Client: The site on this Death-on-curing protein, from Actinomycetes, mixes small nonpolar side chains and aromatic rings with several acidic groups. How does an antibody Fv cover the greasy parts while accommodating the charges?

The target is: MTEYLDRDDVLVAGAAGVGVEFRVADYGLLDAAVARPQATAFGVDAYPDLFTKAAALLQFLVRNHALVDGNKRTAWAAAWTFLYLNGVELDPDVDVDDAENFINSVVTEGDSQLSELAPELRAFSSE

The starting Fv is: VH: QVQLVQSGAEVKKPGASVKVSCKASGYTHTLYQINWVRQATGQGLEWMGGMLVKKGRTGYAQKFQGRVTMTTNTAISTAYMELSSLRSEDTAVYYCVRMLFLPDGFGYYNSEVPWGQGTLVTVSS VL: QSVLTQPPSASGTPGQRVTISCSGSSSNIRLVGLSWYQQLPGTAPKLLIYSGSNRPSGVPDRFSGSKSGTSASLAIGGLQSEDEADYYCAAVESSLNPKIVFGGGTRLTVL

The predicted pose of the binder on its target:
Amino acid sequence: MTEYLDRDDVLVAGAAGVGVEFRVADYGLLDAAVARPQATAFGVDAYPDLFTKAAALLQFLVRNHALVDGNKRTAWAAAWTFLYLNGVELDPDVDVDDAENFINSVVTEGDSQLSELAPELRAFSSE
Amino acid sequence: QVQLVQSGAEVKKPGASVKVSCKASGYTHTLYQINWVRQATGQGLEWMGGMLVKKGRTGYAQKFQGRVTMTTNTAISTAYMELSSLRSEDTAVYYCVRMLFLPDGFGYYNSEVPWGQGTLVTVSS
Amino acid sequence: QSVLTQPPSASGTPGQRVTISCSGSSSNIRLVGLSWYQQLPGTAPKLLIYSGSNRPSGVPDRFSGSKSGTSASLAIGGLQSEDEADYYCAAVESSLNPKIVFGGGTRLTVL
């Protein structure tokens, strides 16, 4: 059974990653991000795969500015916290520059599909 | 800030068990981990194991596998560590520690890592 | 032995700078979540440095941390008599089932 983050989970992950300057700009957008992985269409999961769920959460947080600052860092932390809760480990040797380049590409590529982001996110996992 | 208050000192005989409690003064969010660390007199810190509160997921140090059980009662904000088949070398101060480990590859923590006051467990015949 | 190696002791005189090292025993082990703890006699450890180089509120800026690859160090500048304590580094080996590794500890003496 998939373990999902709630609002407080994302707040804890974001505050730890961003630090003392962590502030929410729009709780409505934050709650929308939190709900994204559980979205359904016609009674079935819109995002049935764990990495597609994580990518949906990450993309929403990166693009919709629920936070005053630190949206990218919070998006990364929340996505990997979600994956961690569901038994997926991030590669401990992850390259910071590669992670930053990936996150920046999510910001700038307006037509990015989750079908493309999910495999890229998966590539950071340990094997 | 959050304070961790542990149960009082214990004196046990070899072969017995001990259960130490650790109560948080406030809400402990389910993404926090409760870790247990012990320290024998004049020795260093030894990680025994930890529990992710949200999933009840535990990881125990190999040295304690089969002898240690870590549990929580979230309704009363209390974590427990039970160590069985006690030996004289288990005489130590036992600490609970609340930690947040973000699995983001960069190891960012909450800047607050409260430790309990410690519980002395003495094992003697 | 712990996976993280620290010198068992260090010393300095007031006003000097002392550095305490912490290194992984394997070339493939990263110091994920690298932290430093200060333990004064008879007390619980206290967080001194987190995430390699960050100081919590209330920790003097004469304490600094750094890490590179599998090595890390704690520097204490302007050494004071109250800095006499045991110092431990710690890191995380696996995120799925948490496993924390402590260094063996360094006893700092202020001469």

Consultant: We can weigh that variant by variant against the template, meaning the best design so far. Every structure and change in binding here is a prediction, not a measurement. Numbering runs sequentially along each chain. Binder residues carry VH or VL, and unlabelled residues are the target's.

Client: What happens with VH Arg57Trp and VH Leu102Tyr together?

Consultant: Predicted affinity is lower. VH Arg57 hydrogen-bonds to the backbone of Tyr84 and Leu85, whereas tryptophan only rests against Leu85. The tyrosine keeps the leucine's contacts with Ala13 and Ala16 and adds Val12, but VH Leu31 loses Val12. The missing hydrogen bonds may be the cost, though the two swaps cannot be separated.

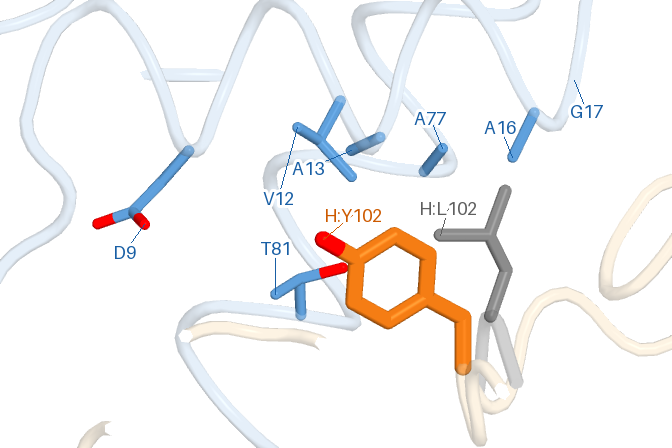
VH Leu102Tyr near Val12, Ala13 and Ala16, with the old side chain gray, the new one orange and target residues blue. These views use one predicted model apiece and draw its polar contacts as dashes; the discussion ignores those that don't recur across predictions.

Client: And VH Lys54Tyr with VH Asp104Asn?

Consultant: This pair is predicted to bind more weakly. VH Lys54 in CDR-H2 forms salt bridges with Glu3 and Asp9 and lies against Leu85. Tyrosine offers just a hydrogen bond to Glu3. The asparagine retains the backbone hydrogen bond to Trp76 but leaves Ala77. Removing a positive charge from between two acids is a plausible, though not isolated, cause.

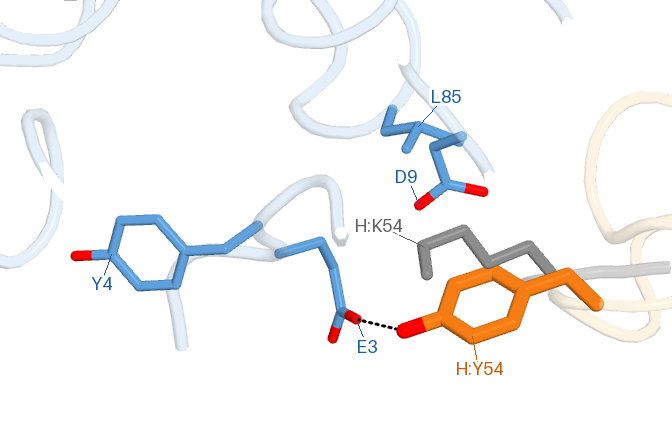
VH Lys54Tyr with Glu3, Asp9 and Leu85.

Client: What about VH Leu102Phe alone?

Consultant: It is predicted to be deleterious. Phenylalanine meets the same Ala13 and Ala16 as leucine, and VH Tyr109 even gains Ala16, so the contacts do not explain the result. Perhaps a rigid ring fits this stretch of helix less comfortably.

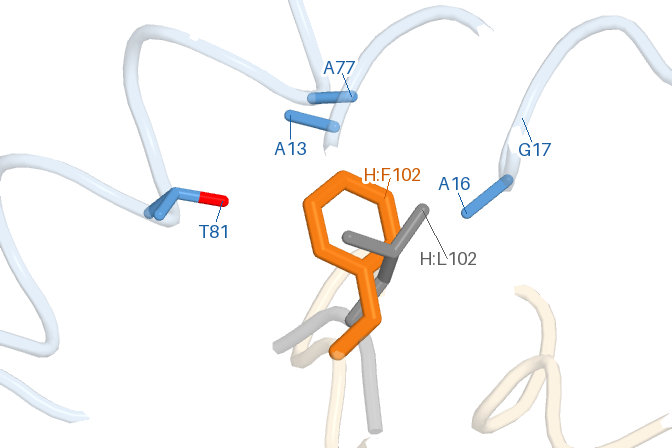
VH Leu102Phe beside Ala13 and Ala16.

Client: Suppose VH Lys54Tyr comes with VL Ser95Met.

Consultant: That variant is less likely to bind, by the model. Both salt bridges go, leaving the tyrosine against Leu85. In CDR-L3, methionine trades the serine's contact and backbone hydrogen bond with Tyr84 for equivalents with Glu89. The whole pose shifts, and VH Leu102 comes off Ala13 and Ala16, so neither swap can take sole blame.

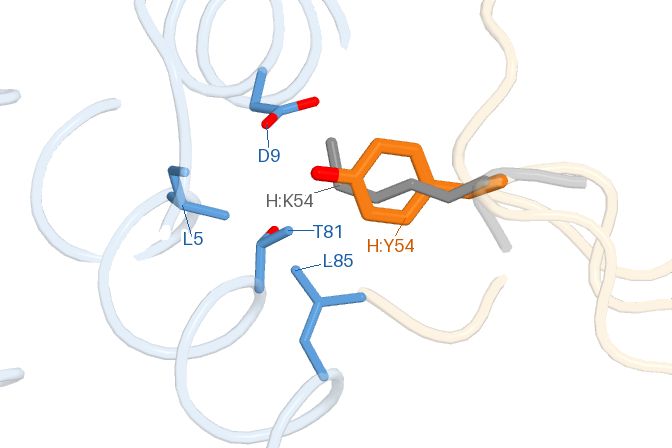
VH Lys54Tyr near Asp9 and Leu85, with the old binder laid onto the new pose.

Client: How does VH Leu102Gly fare?

Consultant: Predicted affinity is much lower. With no side chain, this CDR-H3 position abandons Ala13 and Ala16 and only grazes Tyr84. Hydrogen bonds from VH Arg57 to Leu85 and from VL Ser95 to Tyr84 also vanish. Glycine probably removes nonpolar cover and loosens the loop. Given the aromatic variants too, a medium aliphatic side chain seems to fit best.

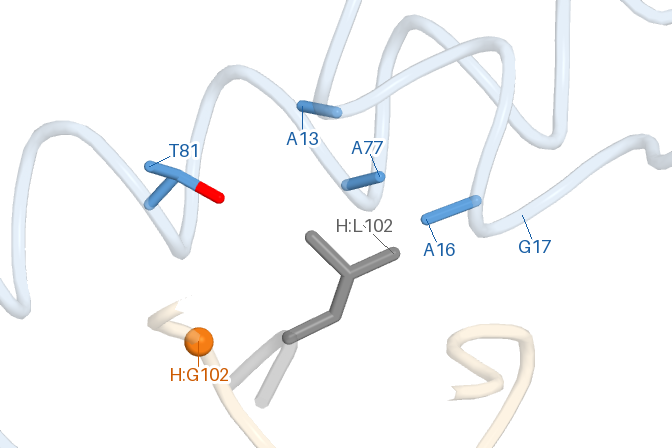
VH Leu102Gly with Ala13, Ala16 and Thr81.

Client: What of VH Lys54Trp plus VH Asp104Val?

Consultant: Together they are predicted to bind more weakly. Tryptophan touches Leu85 but cannot replace the salt bridges to Glu3 and Asp9. Valine makes no lasting contact where the aspartate reached Trp76 and Ala77. The pose moves as well, which makes either swap hard to judge by itself.

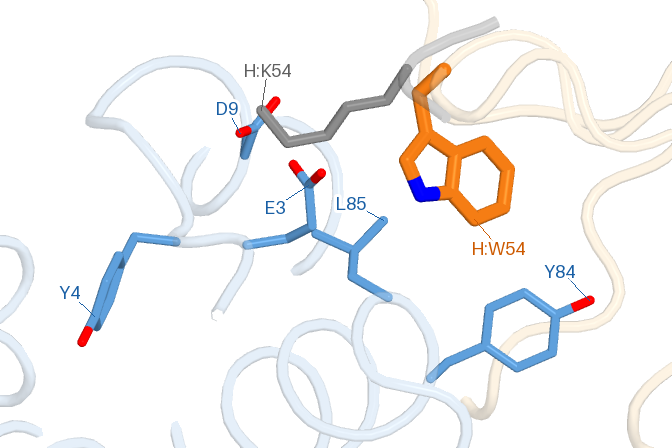
VH Lys54Trp near Glu3, Asp9 and Leu85.

Client: And reversing the charge, with VH Lys54Glu?

Consultant: The Fv is far less likely to bind, by the model. No reliable placement emerges, so there are no new contacts to read. A carboxylate where lysine paired with Glu3 and Asp9 would presumably be repelled. Every replacement here loses the positive charge and fares worse, and this one stands alone.

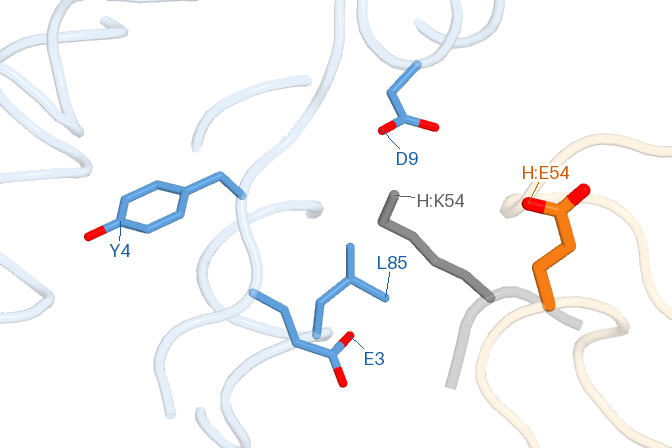
VH Lys54Glu with Glu3, Tyr4, Asp9 and Leu85.

Client: What does VH Leu31Asn do?

Consultant: It is predicted to be strongly deleterious. VH Leu31 in CDR-H1 nestles among Asp9, Val12, Thr81 and Leu85, and with asparagine the complex has no trustworthy pose. The two side chains are similar in size, so the likely problem is burying a polar amide in a mostly nonpolar spot.

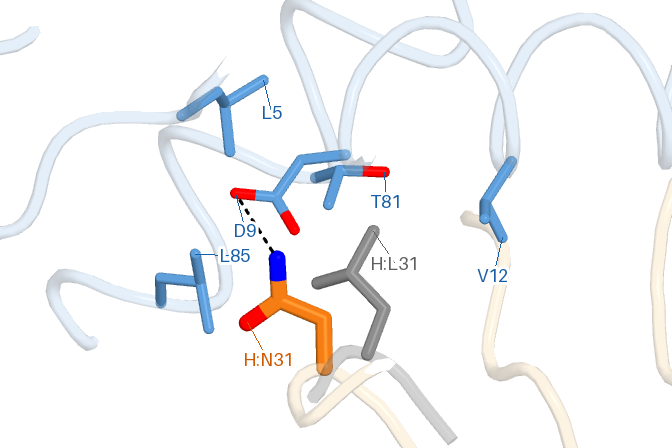
VH Leu31Asn among Asp9, Val12, Thr81 and Leu85.

Client: What about VH Asp104Val by itself?

Consultant: Predicted affinity is higher, and this becomes the template. The aspartate's backbone hydrogen bond to Trp76 goes, but valine keeps Ala77 and adds Ala16 and Gly17. Such small residues plausibly welcome a compact nonpolar partner. Other contacts rearrange too, with VH Phe106 reaching Glu100 and VH Leu102 leaving Ala16. The earlier pairing with VH Lys54Trp evidently masked this benefit.

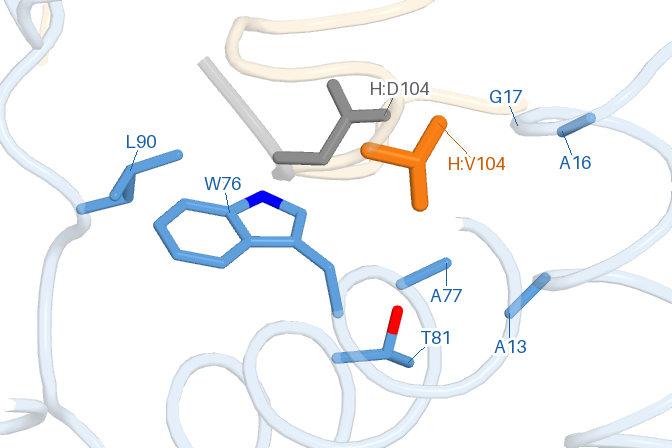
VH Asp104Val with Ala16, Gly17, Trp76 and Ala77.

Client: On that template, what does VH Tyr108Phe give?

Consultant: It is predicted to bind more weakly. In the current template, VH Tyr108 hydrogen-bonds to the backbone of Leu90 and lies against Leu90 and Pro92. Phenylalanine holds no steady contact, although VL Val32 picks up Pro92. Only a hydroxyl is removed, which suggests that it anchors the ring on this loop.

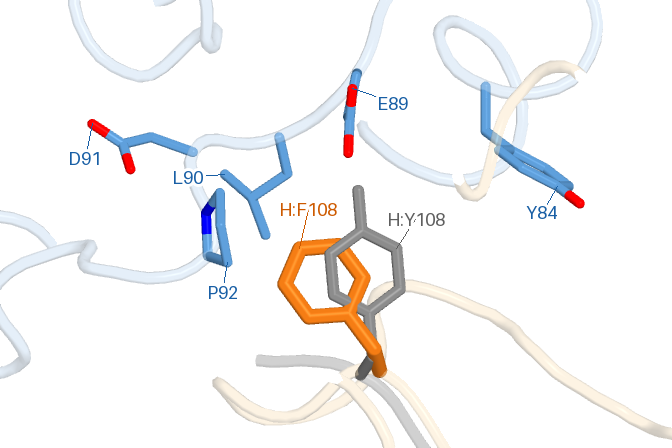
VH Tyr108Phe near Leu90 and Pro92.

Client: And VL Ser94Lys?

Consultant: The swap is predicted to be neutral, so the template stays. Serine just brushes Glu89 and Pro92, while lysine settles against Pro92. VL Arg30 gains a salt bridge to Glu89, but VH Tyr108 and VH Pro103 lose their hold on Leu90. The gains and losses may cancel.

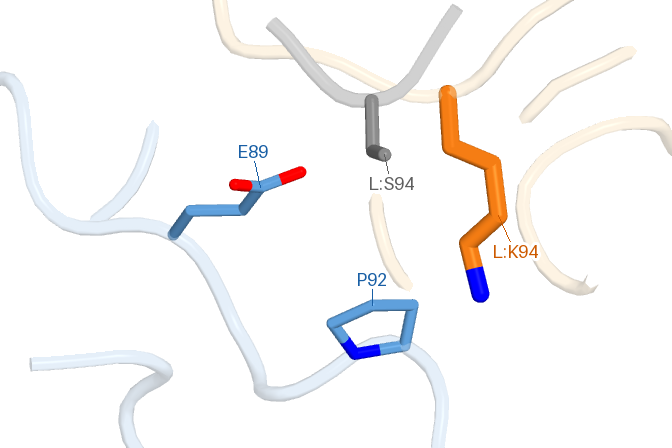
VL Ser94Lys beside Glu89 and Pro92.

Client: How about VH Lys55Val with VL Ser95Gly?

Consultant: The pair is predicted to bind more tightly, and both swaps enter the template. Valine gives up the lysine's hydrogen bond to the Met1 backbone, keeps Glu3 and adds Leu85, a natural nonpolar partner. Glycine makes a backbone hydrogen bond to Glu89, which serine scarcely reached, perhaps because the loop can now bend closer. VL Arg30 also pairs with Glu89, while VH Val104 leaves Ala16 and Gly17. Either swap, or both, could supply the gain.

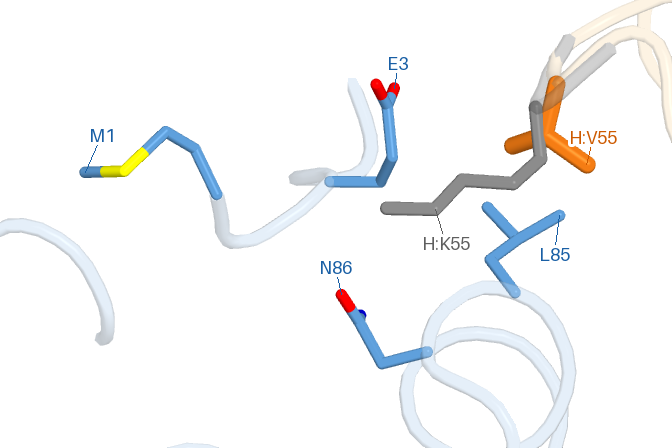
VH Lys55Val with Met1, Glu3 and Leu85.

Client: What if VH Val104Asp now restores the original residue?

Consultant: Predicted affinity is about the same, and valine stays. Here valine touches only Ala77. Aspartate keeps that contact, regains the backbone hydrogen bond to Trp76 and forms a salt bridge with Arg73, while VL Arg30 loses Glu89. Valine's advantage therefore seems to depend on context, and a charge can do as well when it finds a partner.

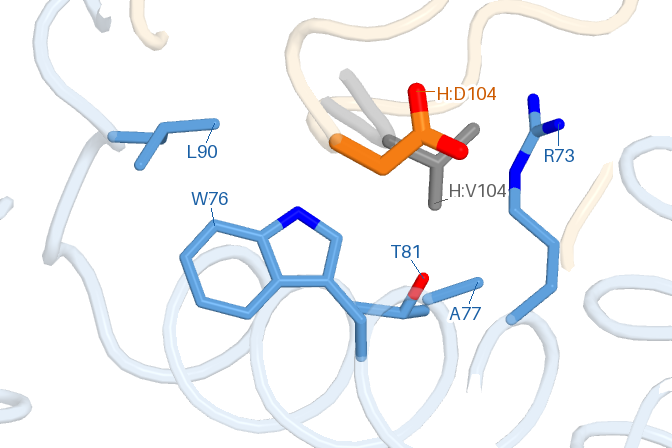
VH Val104Asp with Arg73, Trp76 and Ala77.

Client: What comes of VL Pro98Leu?

Consultant: The variant is about as likely to bind, by the model, and is not kept. Proline rests on Tyr84, which leucine hardly reaches. Meanwhile VH Val104 regains Ala16, and VL Arg30 switches its salt bridge from Glu89 to Asp93. The proline's contact appears minor or easily offset.

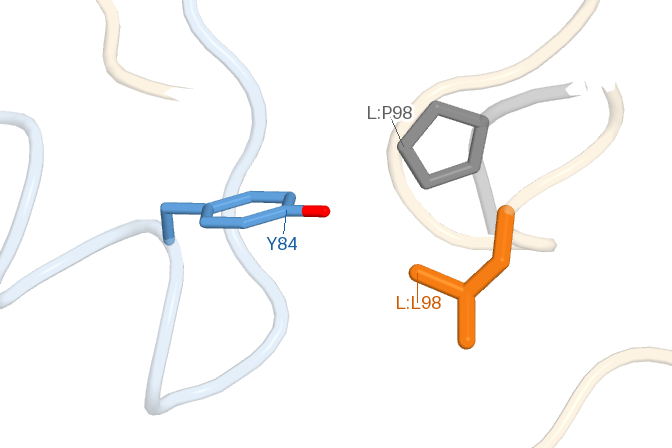
VL Pro98Leu beside Tyr84.

Client: And VL Arg30His?

Consultant: Predicted affinity is essentially unchanged, so arginine remains. Histidine loses the salt bridge to Glu89 and only skims Pro92, where arginine made firm contact. That CDR-L1 ion pair probably contributes little, perhaps because water competes for it. Not every salt bridge deserves equal weight.

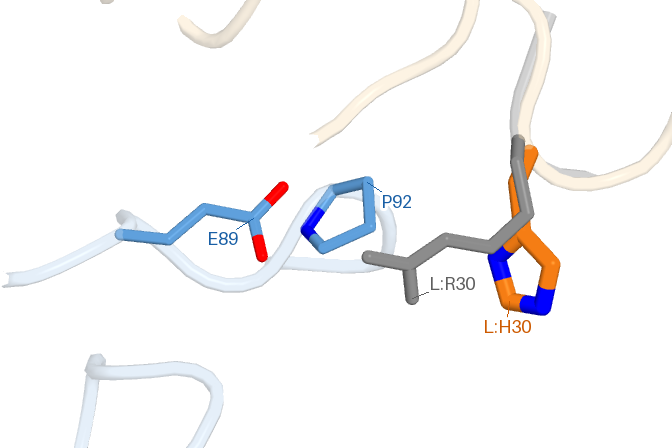
VL Arg30His near Glu89 and Pro92.

Client: What does VH Gln33His do?

Consultant: It is predicted to be beneficial and joins the template. Glutamine, which hydrogen-bonded to Tyr84 in the starting design, by now makes only glancing contact. Histidine sits against that tyrosine, plausibly because a flat ring suits an aromatic neighbour. VH Phe101 also reaches Tyr84, and VH Val104 recovers Ala16 and Gly17.

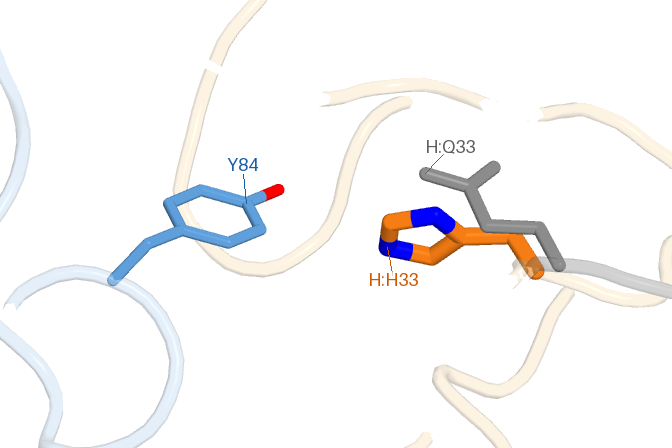
VH Gln33His beside Tyr84.

Client: Which design is best overall?

Consultant: That one, carrying VH Gln33His, VH Lys55Val, VH Asp104Val and VL Ser95Gly. It is predicted to bind much more tightly than the starting Fv, and its modelled interface is confident.

Its sequence is: VH: QVQLVQSGAEVKKPGASVKVSCKASGYTHTLYHINWVRQATGQGLEWMGGMLVKVGRTGYAQKFQGRVTMTTNTAISTAYMELSSLRSEDTAVYYCVRMLFLPVGFGYYNSEVPWGQGTLVTVSS VL: QSVLTQPPSASGTPGQRVTISCSGSSSNIRLVGLSWYQQLPGTAPKLLIYSGSNRPSGVPDRFSGSKSGTSASLAIGGLQSEDEADYYCAAVESGLNPKIVFGGGTRLTVL

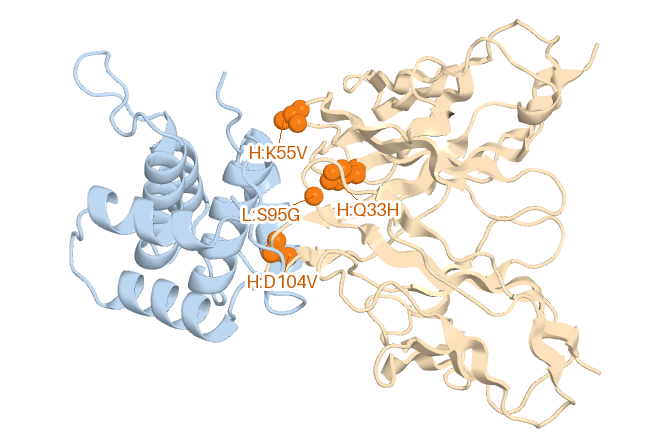
The whole final complex, with the target pale blue, the binder pale orange and side chains that differ from the start as orange spheres.

Client: So what does this target want from a binder?

Consultant: The predictions favor a nonpolar centre with well-placed polar anchors. VH Leu31 should stay hydrophobic against Val12, Thr81 and Leu85, and VH Lys54 should stay positive beside Asp9. Tyr84 is a hub, met by the rings of VH His33, VH Phe101, VH Pro103 and VH Tyr108, the last needing its hydroxyl for the Leu90 backbone. VH Arg57 hydrogen-bonds to the backbone of Tyr84 and Leu85, though it is never tested alone.

In CDR-H3, leucine is preferred at VH 102, even though it makes no clear contact in the final model. VH 104 takes a compact valine, or an aspartate that can reach Arg73. VH Val55 and VL Gly95 are favored as a pair, while VL 30, VL 94 and VL 98 tolerate the swaps tried. The things to avoid are an acid or aromatic ring at VH 54, a polar amide at VH 31, glycine or a ring at VH 102, and loss of the hydroxyl at VH 108.